Mutational analysis of an antibody Fv modelled against a Paenibacillus BsuPI domain protein

The starting design was an antibody Fv that sat across strands and adjoining loops of its target, an intracellular proteinase inhibitor BsuPI domain-containing protein from Paenibacillus. All structures and outcomes described here were computed, and none was measured experimentally.

Target sequence: MPKYTHANSANEGTFTPFLITDKEVVLTSVIAMHVSPGNRIILQMEVGWEKPMNWDMGEIEIVLRKDAPDGPVVYWTLESCFVSAHTIVEQVEIGENPVHVYYLSVLSSEHRAIIVGPYLLKCTVME

Starting design: VH: QVQLVQSGSELKKPGASVKVSCKASGYTFTSNDMNWVRQAPGQGLEWMGWIDTETGEPTYAQGFTGRFVFSLDTSVSTAYLQISSLKAEDTAVYYCARSKEGPAKELGKRLALDVWGQGTTVTVSS VL: DIQMTQSPSTLSASVGDRVTITCRASQSIDSYLAWYQQKPGKAPKLLIYKASRLKSGVPSRFSGSGSGTEFTLTISSLQPDDFATYYCQQNYSSILTFGQGTKLEIK

Residues were numbered sequentially along each chain. In heavy-chain CDR-H3, Pro103 lay against target Val63 and Leu107, while Ala104, Leu107 and Leu111 of the heavy chain gathered around target Trp76. Salt bridges joined heavy-chain Lys100 to target Glu110 and heavy-chain Glu106 to target Arg65. Light-chain framework residue Tyr49 met target Glu59 and Leu78, and the neighbouring CDR-L2 reached target Trp55, Leu78, Ser80, Glu110 and Arg112.

1. Light-chain p.Tyr49Ser ranked lower than the starting design. The tyrosine had hydrogen-bonded to target Glu59 and rested against both it and target Leu78, whereas serine only grazed Leu78. Hydrogen bonds from CDR-L2 to target Glu110 and Arg112 were also lost. Serine retained a hydroxyl but was probably too short to place it usefully or fill the ring's space.

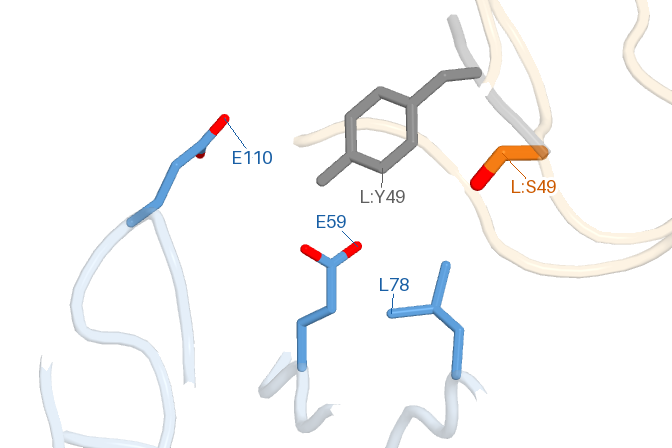
Light-chain p.Tyr49Ser, with the old side chain in gray, the new one in orange, and target Glu59, Leu78 and Glu110 in blue. These views use one predicted model apiece and draw its polar contacts as dashes; the text counts only contacts that most of the models share.

2. Heavy-chain p.Ala104Ser/light-chain p.Arg53Asn was predicted to destabilize the complex greatly. Heavy-chain Ala104 had touched target Trp76, and light-chain Arg53 had hydrogen-bonded to target Ser80 and the backbone of target Leu78. The variant could not be placed reliably on the target, so its contacts were unknown, and neither mutation could be blamed alone.

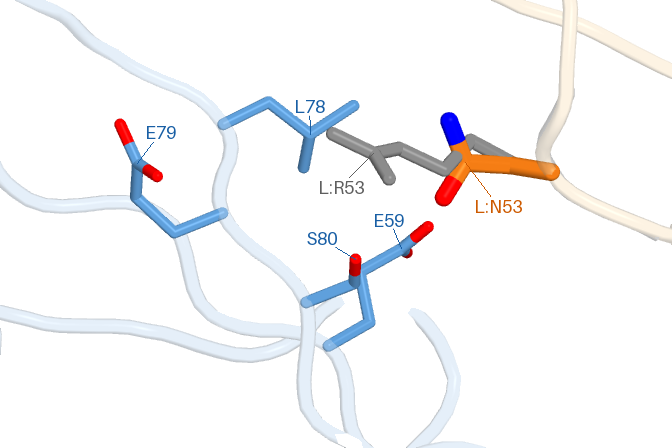
Light-chain p.Arg53Asn near target Glu59, Leu78, Glu79 and Ser80, with the variant superimposed on the earlier design's pose.

3. With heavy-chain p.Pro103Ile, the modelled interaction became stronger. Isoleucine kept proline's contacts with target Val63 and Leu107, extended to target Val73 and Trp76, and formed a backbone hydrogen bond to target Glu61. Fuller coverage of this hydrophobic patch, together with a backbone NH that proline lacks, plausibly outweighed contacts lost by heavy-chain Lys100 and Glu106. This variant became the best design so far.

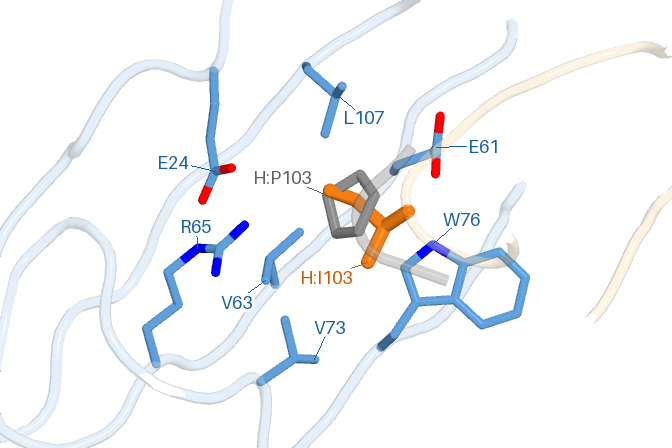
Heavy-chain p.Pro103Ile among target Glu61, Val63, Val73, Trp76 and Leu107.

4. Light-chain p.Tyr49His ranked far lower than the best design so far. No dependable arrangement of the complex emerged, leaving the histidine's contacts undefined. Its smaller, more polar ring may have been unable to reach target Glu59 while covering target Leu78, as tyrosine had done.

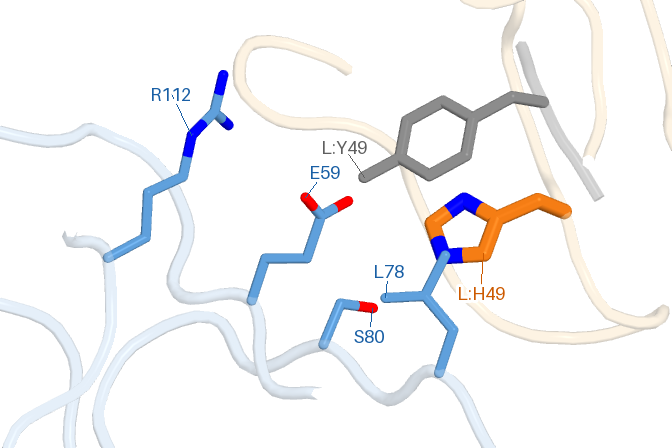
Light-chain p.Tyr49His beside target Glu59, Leu78, Ser80 and Arg112.

5. Heavy-chain p.Leu111Ile/light-chain p.Arg53Asn was predicted to stabilize the complex, and both mutations were carried forward. Packing at heavy-chain position 111 shifted from target Leu78 to Trp76. Light-chain Asn53 gave up arginine's salt bridge to target Glu79 and its hydrogen bond to the target Leu78 backbone, but stayed against Leu78 and settled onto target Ser80, hydrogen-bonding to its side chain and backbone. The separate contributions were not resolved. The acceptance of Asn53 here cast suspicion on heavy-chain p.Ala104Ser in variant 2, although the backgrounds differed.

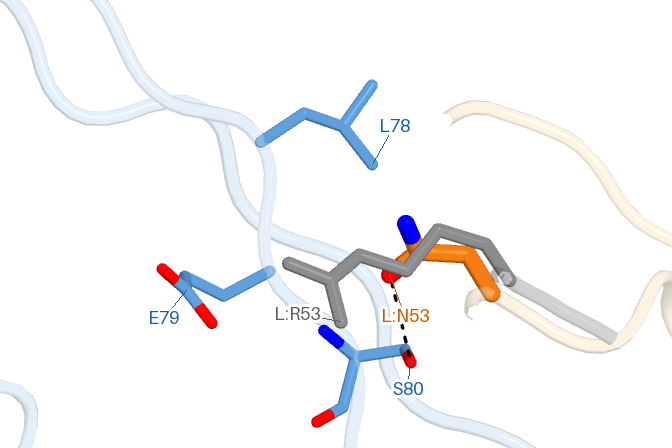
Light-chain p.Arg53Asn alongside target Leu78, Glu79 and Ser80.

6. The modelled interaction became much weaker with heavy-chain p.Ile103Trp/p.Ala104Val. Tryptophan kept the links to target Glu61 and Leu107 but left target Val63, Val73 and Trp76, meeting target Asp22 and Ser109 instead. Valine, like alanine, lay against target Trp76. The light chain also gained contact with target Phe82, suggesting that the added bulk had shifted the Fv, though either mutation could have been responsible.

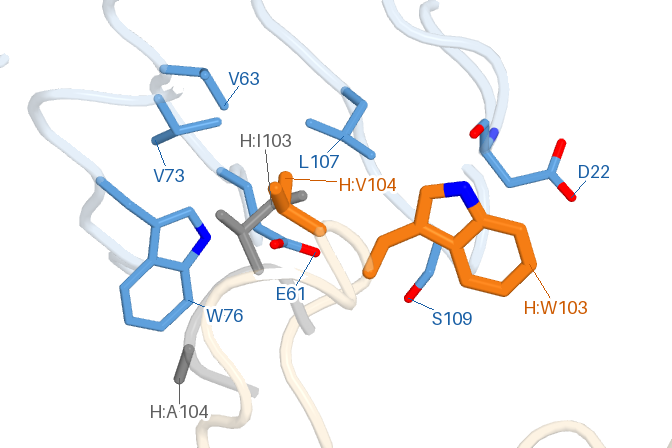
Heavy-chain p.Ile103Trp/p.Ala104Val near target Asp22, Val63, Trp76 and Ser109, with the old binder superimposed on the new pose.

7. Light-chain p.Tyr49Asn ranked far lower. In the best design so far, Tyr49 hydrogen-bonded to target Arg112 as well as Glu59, whereas asparagine retained only the packing against target Leu78. Heavy-chain Lys100 lost the salt bridge it had by then formed with target Glu59, and heavy-chain Ile103 lost its backbone bond to target Glu61. The tyrosine thus appeared to support a polar network involving both antibody chains.

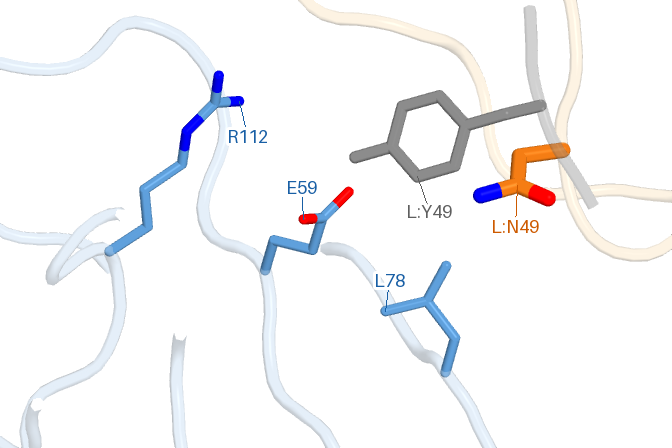
Light-chain p.Tyr49Asn with target Glu59, Leu78 and Arg112.

8. Heavy-chain p.Ile103Phe weakened the modelled interaction. Phenylalanine preserved all of isoleucine's partners and also touched target Arg65, while heavy-chain Glu106 lost contact with target Val73. These small differences did not clearly explain the result, although the larger ring may have crowded the adjacent salt bridge.

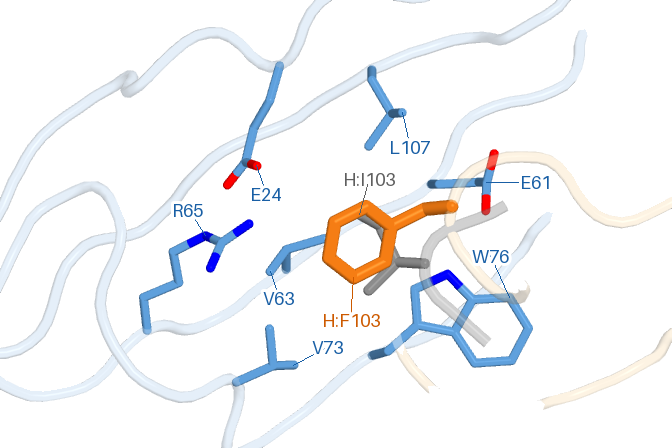
Heavy-chain p.Ile103Phe among target Val63, Arg65, Val73, Trp76 and Leu107.

9. Light-chain p.Tyr49Pro was predicted to destabilize the complex severely. The placement of the Fv was too uncertain for contacts to be assigned. Proline has no side-chain group able to replace tyrosine's hydrogen bonds to target Glu59 and Arg112, and it may also have distorted the backbone leading into CDR-L2.

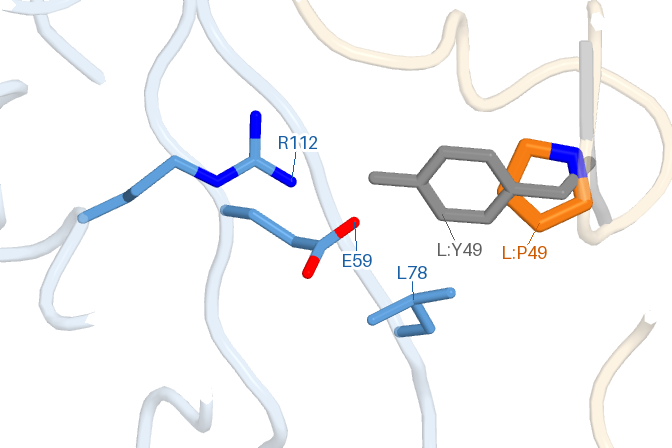
Light-chain p.Tyr49Pro next to target Glu59, Leu78 and Arg112.

10. Light-chain p.Ser56Asp left the ranking essentially unchanged and was not retained. Serine had rested on target Trp55 and hydrogen-bonded to target Asp56. Aspartate kept the Trp55 contact, bonded to the backbone of target Asp56 and Met57, and formed a salt bridge with target Arg112. These gains were perhaps cancelled by repulsion from target Asp56, which also lost its hydrogen bond to the backbone of light-chain Gly57.

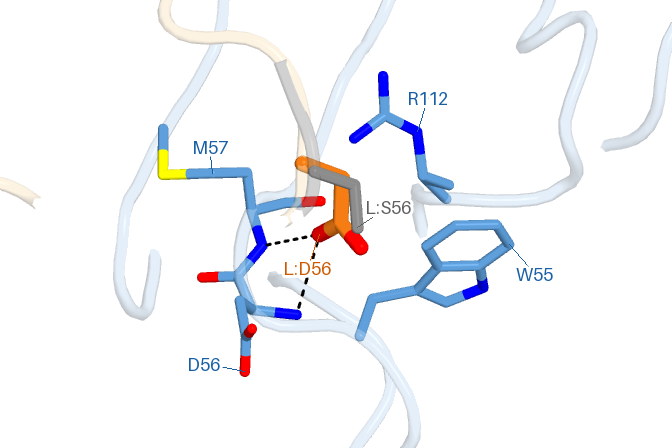
Light-chain p.Ser56Asp beside target Trp55, Asp56, Met57 and Arg112.

11. A far weaker modelled interaction followed heavy-chain p.Glu106Lys. Glutamate had paired with target Arg65 and leaned on target Val73, but lysine made no persistent contact with the target. Reversing the charge removed the salt bridge, and repulsion from the arginine probably kept the new side chain away.

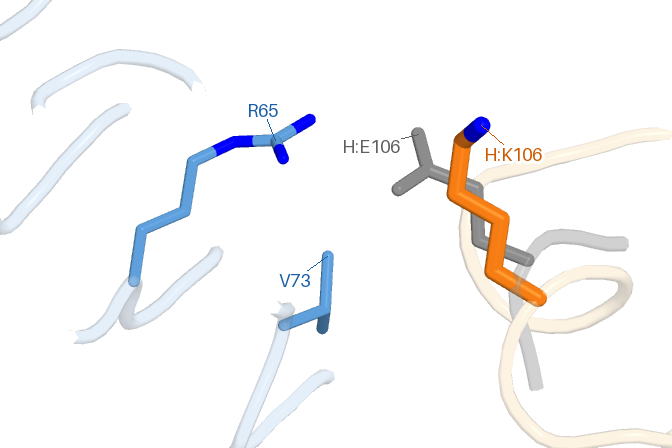
Heavy-chain p.Glu106Lys with target Arg65 and Val73.

12. The variant carrying light-chain p.Tyr49Lys ranked lower. Lysine still lay against target Leu78 and formed a salt bridge with target Glu59, but it put a positive charge near target Arg112, to which tyrosine had hydrogen-bonded. Heavy-chain Lys100 lost its own bridge to Glu59, and heavy-chain Ile103 its bond to target Glu61. The new ion pair therefore seemed merely to displace an existing one.

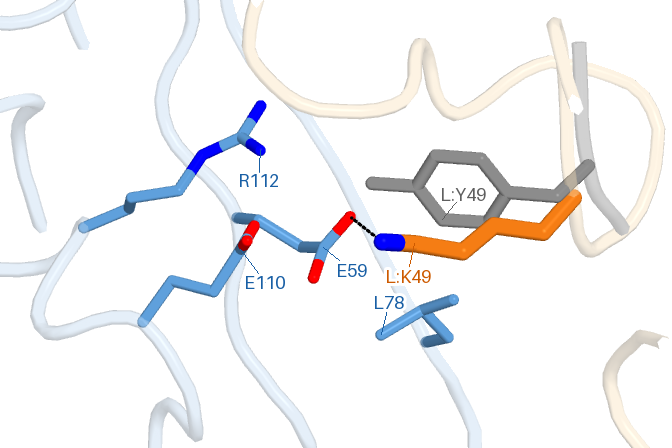
Light-chain p.Tyr49Lys near target Glu59, Leu78, Glu110 and Arg112.

13. Heavy-chain p.Ile111Trp was predicted to be strongly destabilizing. Tryptophan kept isoleucine's contact with target Trp76 and also reached target Leu78. However, light-chain Lys50 came away from target Trp76, light-chain Tyr49 from target Arg112, and heavy-chain Glu106 from target Val73. The indole was probably too bulky for a site where both antibody chains converged.

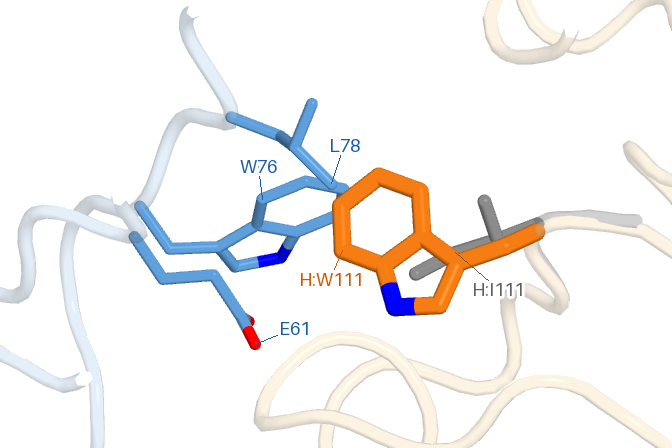
Heavy-chain p.Ile111Trp beside target Glu61, Trp76 and Leu78.

14. Heavy-chain p.Lys100Arg/light-chain p.Ser56Pro made the modelled interaction weaker. Arginine maintained the salt bridge to target Glu59, bridged to target Glu61 and hydrogen-bonded to target Ser109, while remaining near the positive charge of target Arg112. Proline touched target Trp55 and Arg112 but lacked serine's hydrogen bond to target Asp56. Heavy-chain Ile103 lost its backbone bond to Glu61, possibly through competition from the new arginine, but the decline could not be assigned to either mutation.

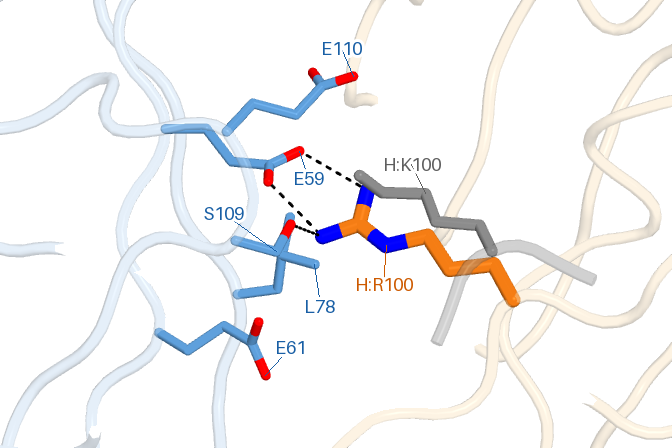
Heavy-chain p.Lys100Arg among target Glu59, Glu61, Leu78, Ser109 and Glu110.

15. Heavy-chain p.Ile111Thr ranked much lower than the best design so far. Threonine hardly reached target Trp76, against which isoleucine had packed, and the hydrogen bonds from heavy-chain Ile103 to target Glu61 and light-chain Tyr49 to target Arg112 disappeared. Together with variant 13, this suggested that the position needed a nonpolar side chain of intermediate size.

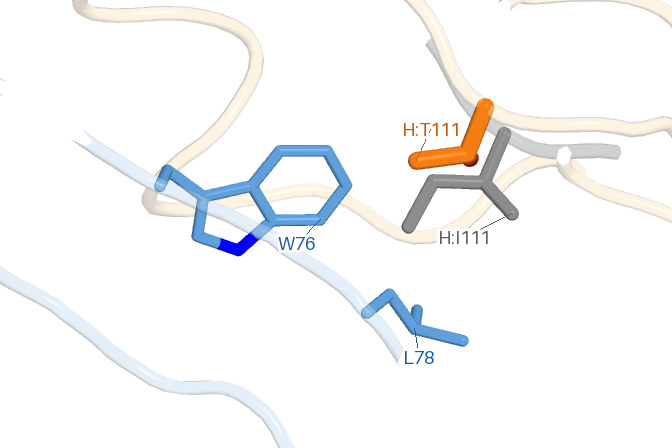
Heavy-chain p.Ile111Thr with target Trp76 and Leu78.

16. Heavy-chain p.Gly102Thr ranked higher and was carried forward. Glycine at this CDR-H3 position had only brushed target Glu61, whereas threonine fitted against target Glu61 and Trp76, although heavy-chain Leu107 lost its contact with the latter. The added side chain probably filled vacant space and may also have restrained the loop.

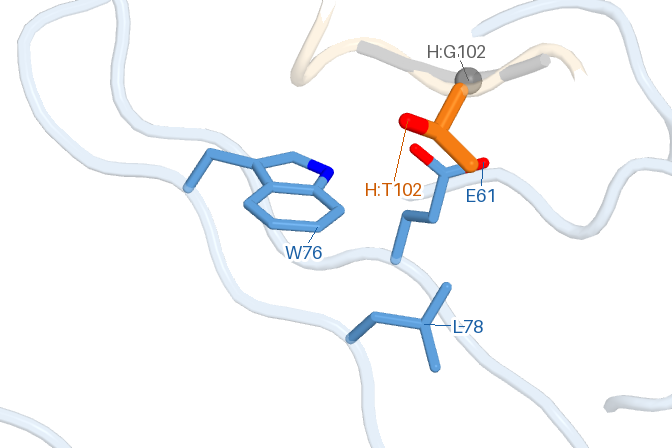
Heavy-chain p.Gly102Thr near target Glu61, Trp76 and Leu78.

17. Heavy-chain p.Glu106Pro was predicted to destabilize the complex greatly. Proline found no lasting partner in place of target Arg65 and Val73, and heavy-chain Ile103 lost its packing against target Val63, Val73 and Trp76. Loss of the salt bridge, shared with variant 11, was the likeliest cause, perhaps compounded by a change in loop shape.

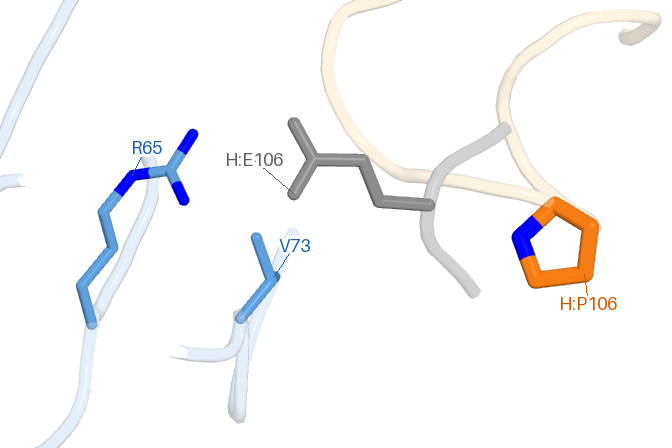
Heavy-chain p.Glu106Pro beside target Arg65 and Val73.

The best design overall was variant 16, which combined heavy-chain p.Gly102Thr/p.Pro103Ile/p.Leu111Ile with light-chain p.Arg53Asn. It ranked far higher than the starting design, and its interface was predicted with confidence.

Final design: VH: QVQLVQSGSELKKPGASVKVSCKASGYTFTSNDMNWVRQAPGQGLEWMGWIDTETGEPTYAQGFTGRFVFSLDTSVSTAYLQISSLKAEDTAVYYCARSKETIAKELGKRIALDVWGQGTTVTVSS VL: DIQMTQSPSTLSASVGDRVTITCRASQSIDSYLAWYQQKPGKAPKLLIYKASNLKSGVPSRFSGSGSGTEFTLTISSLQPDDFATYYCQQNYSSILTFGQGTKLEIK

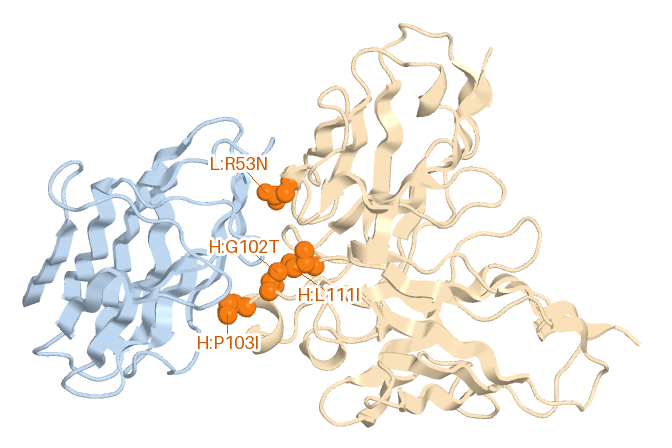
The whole final complex, with the target in pale blue, the binder in pale orange, and side chains differing from the starting design as orange spheres.

Overall, the predictions favored a CDR-H3 that covered target Val63, Val73, Trp76 and Leu107 with moderately sized, branched side chains: isoleucine at heavy-chain positions 103 and 111, and threonine at 102. Alanine remained at heavy-chain position 104, although its replacements were examined only alongside other mutations. Around this core, the favored design paired acidic heavy-chain Glu106 with target Arg65, basic heavy-chain Lys100 with target Glu59, and the backbone of heavy-chain Ile103 with target Glu61.

On the light chain, the predictions preferred Tyr49 to every replacement tried, apparently because it covered target Leu78 while offering an uncharged hydroxyl to the oppositely charged target Glu59 and Arg112. Light-chain Asn53 suited target Ser80, although its benefit was never isolated, and light-chain position 56 accepted serine or aspartate. The changes to avoid, according to the predictions, were aromatic bulk at heavy-chain positions 103 and 111, a small polar residue at 111, loss of the acid at 106, and new salt bridges gained at the expense of existing polar contacts.